The target is a type III pantothenate kinase from Cyclobacteriaceae.

Target sequence: MPEGPLLVADMGSCVTYDILTAEDVFPGGVIAPGFRMRGRAMHAFTARLPEVAIARFDPVPLIGNDTISCMRSSLYYGIEFELLGYYERLKAEYPGLRVIISGGDAHYFERLVKDHIFVVPNLVLYGLNRILKYHV

Starting binder: DEEFLSPRVRKILESFSPEKRKAVVKAVRILMSSPSPKLFLLRLAYAMLNDPALFNALQSMSESEMEKFYRILLIVIEEIKAAQ

In silico complex, binder last:
């Protein structure tokens, strides 16, 4: 099928962005904090911000109107914009780039699914990543 | 063709439907040709996008089937290491 390169976004405790080129080469990737780590950091490193977790709130407003909703916006949309920003920049360098969103938190991004963005069920790839991390 | 697989692996494979068995065999072939766990995961993700039968078979696995699949991959890793 398409010879295009692949960007895999693993939505776990950290978020990782890894690229596989059309030549089957892994040149590197990005590691960033995941939802929970971002929420904990805002609480841990400030005097007054509460610890906020991602909850099943749908929709999450782009601009919050209180402390909690402002923090939730940054957790959710911050990662979404990060992913889309990497996708847009990398697409220029890797024509035909496709994106797989995987990991324990991948379900929060199902609305991004379109022609070049796929959500792969997290049970398979998430479980494999966990197991291979501890055994190889 | 399952002939390249050890008897340990083939025994576990017997519990899968034909479609899921084919998917597991393809994943094992990718594992055996991959120099690192990261590259295996990236290649498997790529294969799933390009092979709807592989995608559907892996997506439809029950928790029990996933545990057996993981066990197969671990056995294969052990066998590769033992052969080195």
């Amino acid at each position: 099928m398409p010879e295009g390169p692949l960007l895999v976004a693993d939505m776990g405790s950290c978020v990782t962005y890894d690229i596989l080129t059309a030549e089957d080469v892994f040149p590197g990737g990005v590691i960033a904090p995941g939802f929970r780590m971002r929420g904990r950091a805002m609480h841990a490193f400030t005097a007054r911000l509460p610890e906020v977790a991602i909850a099943r709130f749908d929709p999450v407003p782009l601009i919050g109107n209180d402390t909690i909703s402002c923090m939730r916006s940054s957790l959710y949309y911050g990662i979404e914009f990060e992913l889309l920003g990497y996708y847009e920049r990398l697409k220029a360098e890797y024509p035909g780039l496709r994106v797989i969103i995987s990991g324990g938190d991948a379900h929060y991004f199902e609305r991004l699914v379109k022609d070049h963005i796929f959500v792969v069920p997290n049970l398979v790839l998430y479980g494999l990543n966990r197991i291979l991390k501890y055994h190889v | 063709d399952e002939e390249f697989l050890s008897p340990r692996v083939r025994k576990i494979l017997e519990s899968f439907s034909p479609e899921k068995r084919k998917a597991v065999v393809k994943a094992v072939r990718i594992l055996m040709s991959s120099p690192s766990p990261k590259l295996f995961l990236l290649r498997l993700a790529y294969a799933m996008l390009n092979d709807p039968a592989l995608f559907n078979a892996l997506q439809s696995m029950s928790e029990s089937e996933m545990e057996k699949f993981y066990r197969i991959l671990l056995i294969v890793i052990e066998e590769i290491k033992a052969a080195q």

Every structure and binding outcome here is a computational prediction, and none comes from an assay.

## Mutant 1: position 43

With R43F in helix 3, the binder is predicted to bind much more weakly. Arginine forms a salt bridge with the target's D24, which phenylalanine cannot do, and the mutant finds no reliable placement on the target. The lost charge pair may contribute. The starting design remains the running best.

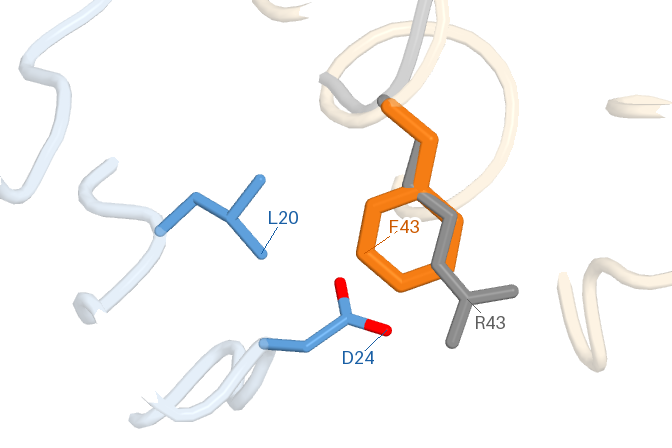
R43F, laid onto the earlier pose near target L20 and D24, with the old side chain gray, the new one orange and target residues blue. These views use one predicted model apiece and draw its polar contacts as dashes; the text goes by what most predictions agree on, which may be fewer bonds.

## Mutant 2: position 39

L39H, also in helix 3, is predicted to bind more tightly and becomes the running best. Leucine only grazes the target's L20 and F26. Histidine rests against V25 and F26 and hydrogen-bonds to D24, including its backbone. A polar ring seems well suited to this partly polar loop.

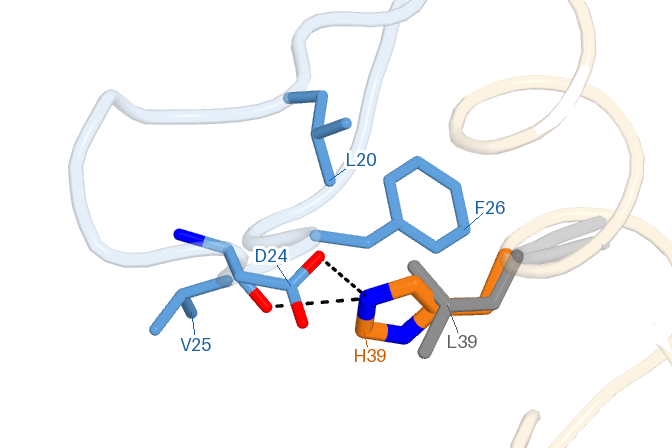
L39H beside target L20, D24, V25 and F26.

## Mutant 3: positions 45 and 81

Together, A45L and K81Y weaken predicted binding and are dropped. In helix 3, leucine presses against the target's V8, I100, V120 and L125, a patch that alanine scarcely reaches. In helix 5, tyrosine brushes the target's H135, much as lysine does. The added hydrophobic contact looks favorable, so the contacts don't explain the loss.

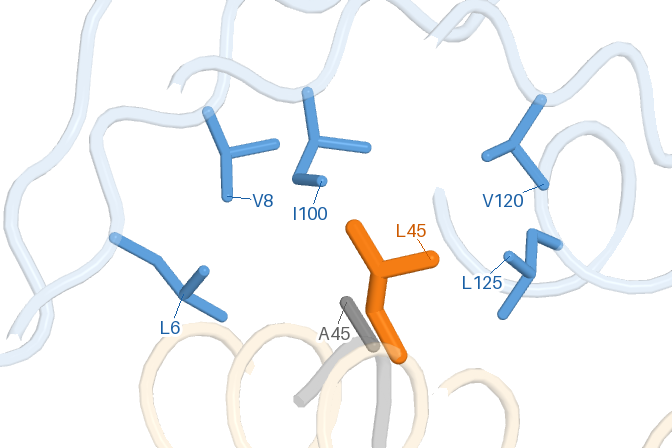
A45L among target L6, V8, I100, V120 and L125.

## Mutant 4: position 37

P37G is predicted to bind far more weakly and is discarded. This helix 3 proline lies against the target's L132 and V136, whereas the glycine mutant has no dependable pose. Removing the ring probably costs both nonpolar contact and backbone rigidity.

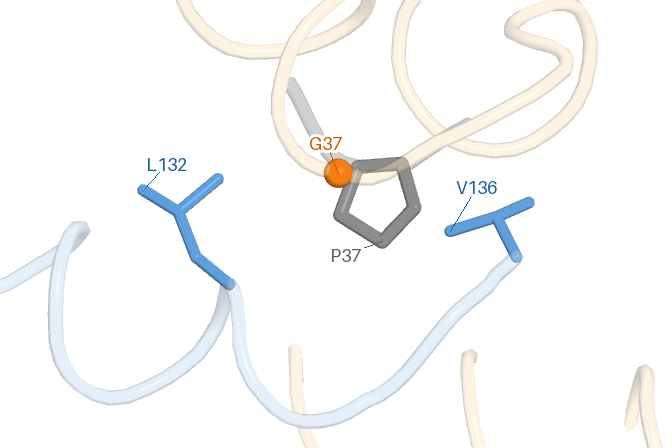
P37G near target L132 and V136.

## Mutant 5: position 55

Predicted binding weakens with F55S in helix 4, so the running best stands. Phenylalanine covers the target's V120, while the small, polar serine makes no lasting contact. The binder's L44 picks up target L125, apparently too little to compensate.

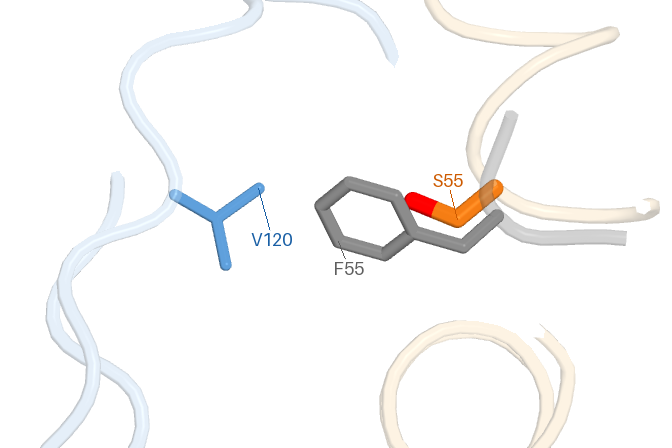
F55S near target V120.

## Mutant 6: positions 46 and 74

Combining Y46R and L74G gives a binder predicted to bind more tightly, and both swaps enter the running best. In helix 3, tyrosine lies along the target's P2, E3, G4 and L6, with hydrogen bonds to the backbone. Arginine forms salt bridges with E3 and D24, hydrogen-bonds to the backbone of G4 and T21, and leans on L20.

In helix 5, glycine gives up most of leucine's contact with target I131 and H135. The binder's H39 also loses its bond to the D24 side chain. The new charge pairs plausibly outweigh these losses, though neither swap is tested alone.

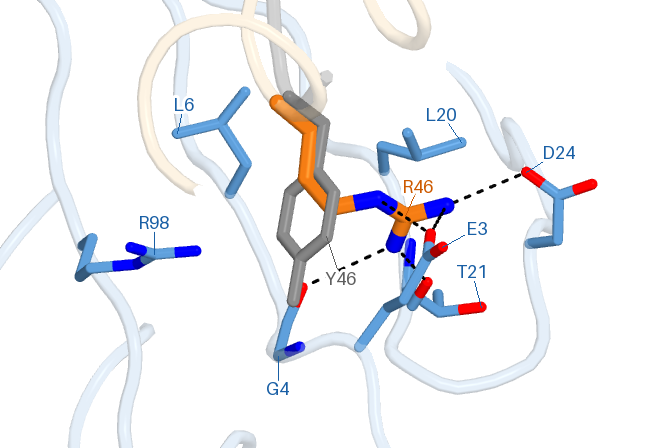
Y46R among target E3, G4, L6, L20, T21, D24 and R98.

## Mutant 7: positions 39 and 46

H39L and R46Y restore the starting residues, and the mutant is predicted to bind much more weakly. Leucine keeps contact with target F26 but cannot hydrogen-bond to D24. Tyrosine reaches target E3, L6 and the G4 backbone, but forms no salt bridges. Polar contacts with these acidic loops appear valuable, and H39 and R46 stay.

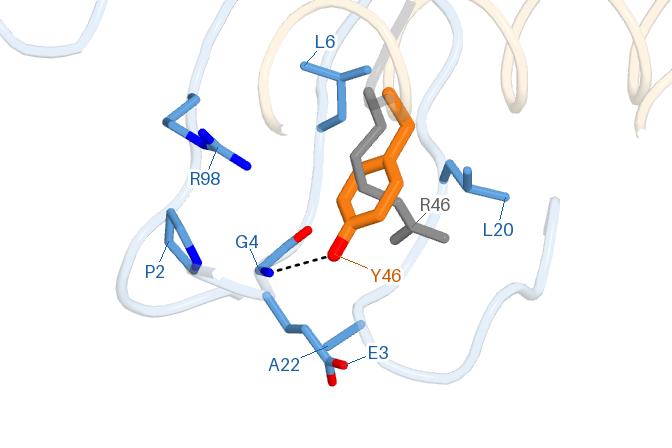
R46Y among target P2, E3, G4, L6, L20, A22 and R98.

## Mutant 8: positions 42 and 73

The pair L42F and L73F is predicted to bind more weakly and is set aside. In helix 3, F42 meets the same target residues as leucine: V8, D18, L20 and F26. In helix 5, F73 reaches target L128, where leucine by now has no stable contact. Crowding by the rings is possible, but the contacts show no clear cause.

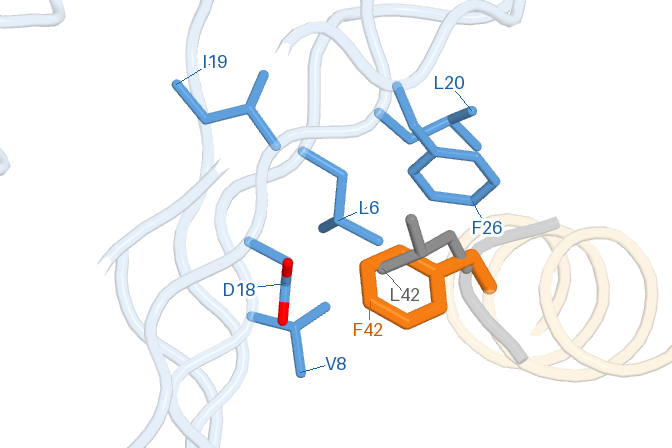
L42F among target L6, V8, D18, I19, L20 and F26.

## Mutant 9: positions 46 and 50

A large drop in predicted binding follows R46I with N50Y, both in helix 3, and neither is kept. Isoleucine touches the target's P2 but loses arginine's salt bridges and backbone bonds. Tyrosine merely skims target R98, to which asparagine hydrogen-bonds. The binder's K38 and L42 also lose packing against target D18, suggesting that the helix shifts without these polar anchors.

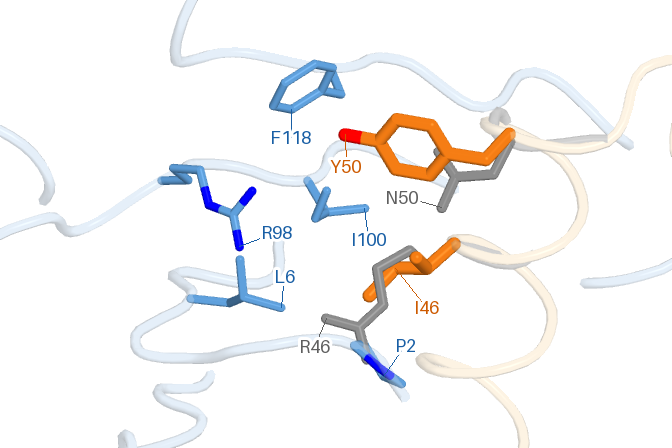
R46I and N50Y, with the old binder laid onto the new pose, near target P2, L6, R98, I100 and F118.

## Mutant 10: positions 46 and 81

R46E plus K81E is predicted to bind more weakly, leaving the running best unchanged. E46 still touches the target's L20, but puts negative charge close to E3 and D24. Position 81 stays at the fringe of target H135. Repulsion in place of attraction at 46 is the likelier cause.

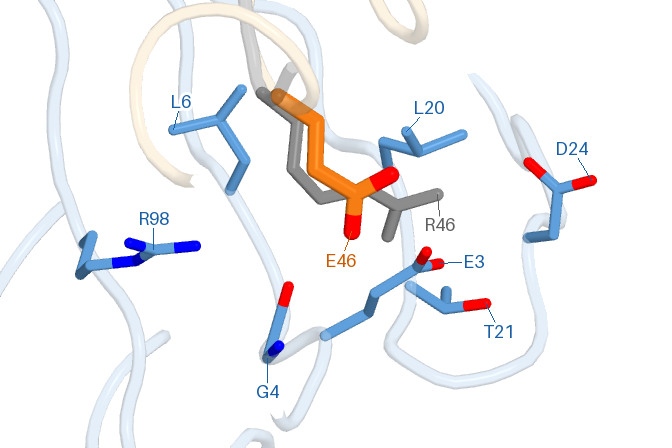
R46E among target E3, G4, L6, L20, T21, D24 and R98.

## Mutant 11: positions 49 and 50

With L49F and N50Q in helix 3, predicted binding is weaker, and both are dropped. Phenylalanine keeps leucine's contacts with target I100 and F118 but loses R98. Glutamine, longer than asparagine, also gives up the hydrogen bond to R98 and only brushes the target's P2 and E3. Letting go of R98 may account for the decline.

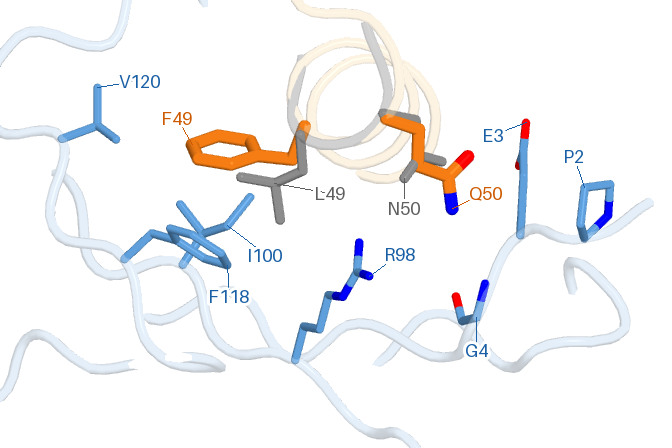
L49F and N50Q near target P2, E3, G4, R98, I100, F118 and V120.

## Mutant 12: positions 43 and 46

The mutant carrying R43A and R46L is predicted to bind more weakly and goes no further. Alanine hardly reaches target L20, leucine lies along P2, E3, G4 and L6, and the salt bridges from both arginines vanish. The binder's H39 regains its bond to the D24 side chain. This loss is milder than with R43F, so missing charge alone probably doesn't explain that earlier result.

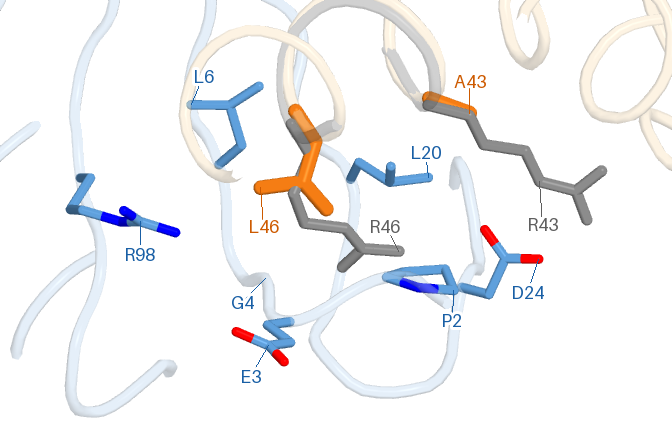
R43A and R46L near target P2, E3, G4, L6, L20, D24 and R98.

## Mutant 13: positions 42 and 58

L42E with L58E is predicted to bind far more weakly and is rejected. L42 nestles among the target's V8, D18, L20 and F26, and L58, in helix 4, rests on V124. With the glutamates, no trustworthy pose emerges. Burying an acid next to D18 would be costly, although either swap could contribute.

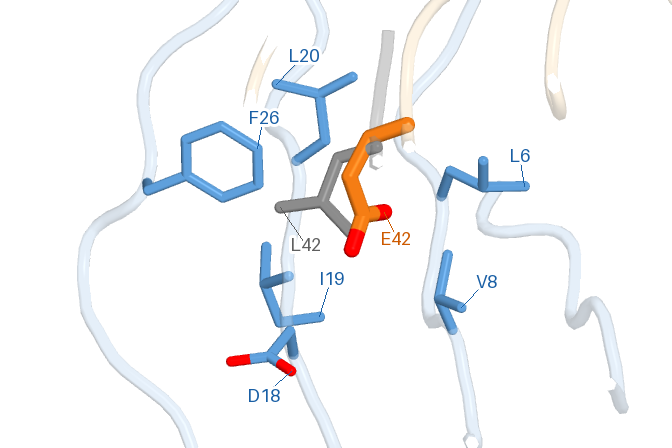
L42E among target L6, V8, D18, I19, L20 and F26.

## Mutant 14: position 63

E63R, in helix 5, leaves predicted binding about the same and is not adopted. Neither side chain holds a contact with the target, which is probably why reversing the charge matters so little.

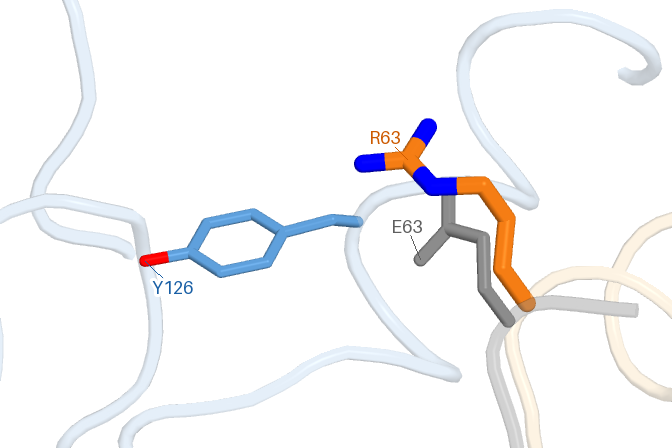
E63R with target Y126.

## Mutant 15: positions 39 and 45

Predicted binding is essentially unchanged by H39N with A45Q, so the running best stays. Asparagine keeps the hydrogen bond to the backbone of target D24 but loses contact with F26. Glutamine reaches target V8 and L125. That backbone bond may be what matters at 39, or the swaps may offset each other.

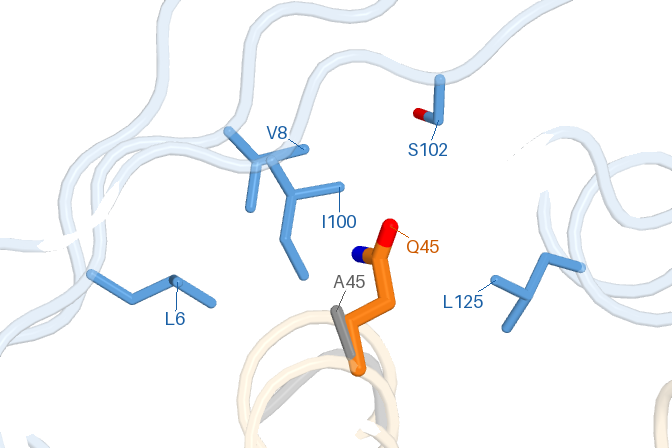
A45Q among target L6, V8, I100, S102 and L125.

## Mutant 16: positions 49 and 74

L49Y and G74Y together are predicted to bind more weakly and are not retained. Y49 keeps leucine's contacts with target R98, I100 and F118, and adds hydrogen bonds to R98 and the D115 backbone. Y74 settles against target H135. However, the binder's N50 loses its bond to R98, which may matter more than these gains.

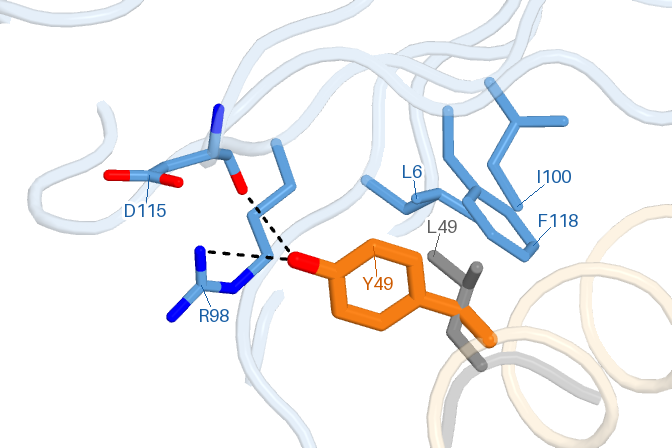
L49Y among target L6, R98, I100, D115 and F118.

## Mutant 17: position 58

L58K is predicted to bind about as tightly as the running best and does not replace it. Lysine trades leucine's contact with target V124 for a hydrogen bond to the N122 backbone. The exchange appears even, so this position need not be hydrophobic.

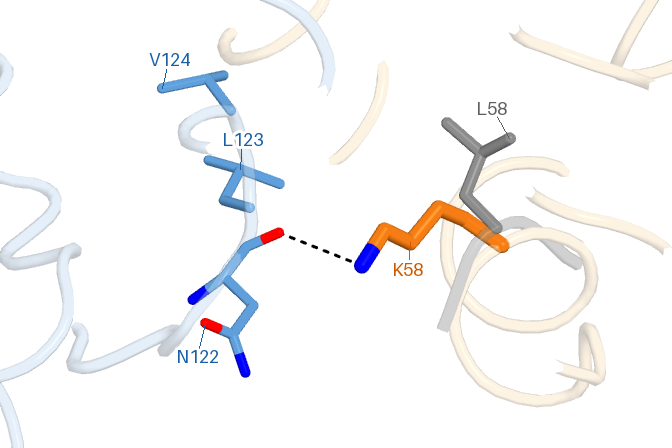
L58K near target N122, L123 and V124.

## Mutant 18: positions 66 and 73

With M66Q and L73A in helix 5, the binder is predicted to bind more tightly and becomes the running best. Glutamine gives up methionine's contacts with target L123 and V124, while alanine just grazes L128. Elsewhere, the binder's Y70 gains contact with target V124, L41 with L132, and H39 with V25. Less bulk may let the helices settle, but the contacts leave the gain largely unexplained.

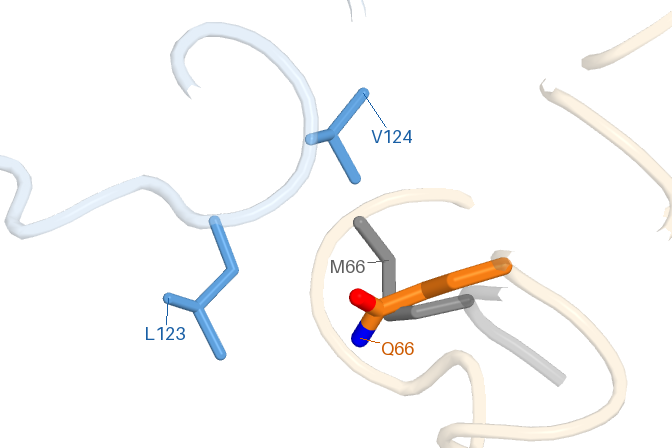
M66Q near target L123 and V124.

## What this target wants

The best design overall carries L39H, Y46R, M66Q, L73A and L74G. It is predicted to bind much more tightly than the starting binder, with a confidently modelled interface.

Final binder: DEEFLSPRVRKILESFSPEKRKAVVKAVRILMSSPSPKHFLLRLARAMLNDPALFNALQSMSESEQEKFYRIAGIVIEEIKAAQ

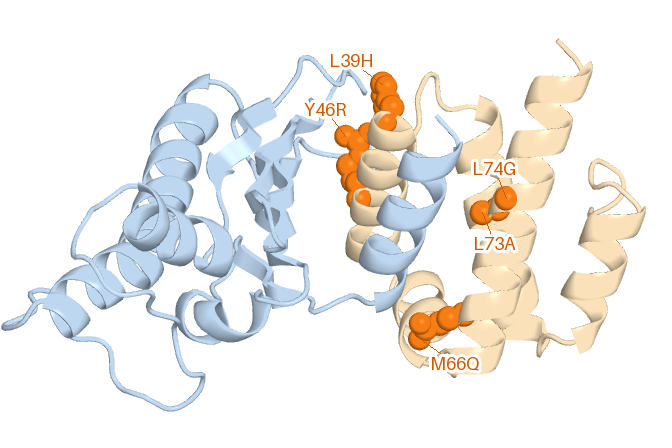
The final complex, with the target pale blue, the binder pale orange and the changed side chains as orange spheres.

The predictions favor a binder whose helix 3 combines a hydrophobic face with polar anchors. On that face, P37, F40, L41 and L44 meet the target helix bearing L125, L128 and L132, while L42 and L49 cover the strands around V8, L20, I100 and F118. From the other helices, F55 covers target V120, and F69 and Y70 meet V124 and L128.

For the anchors, the predictions favor positive charge at binder positions 38, 43 and 46, facing target D18, D24 and E3. They also favor a hydrogen-bonding side chain at 39 for the D24 backbone, and asparagine at 50 for target R98. Positions 58 and 63 tolerate a positive charge, and the best design does without large side chains at 73 and 74.

The swaps to avoid are glycine at 37, phenylalanine at 43 and serine at 55. Judging from paired swaps only, the predictions also disfavor acids at 42 or 46, uncharged replacements for R46, and aromatic rings at 42 or 49. Added bulk and extra contacts do not by themselves bring tighter predicted binding.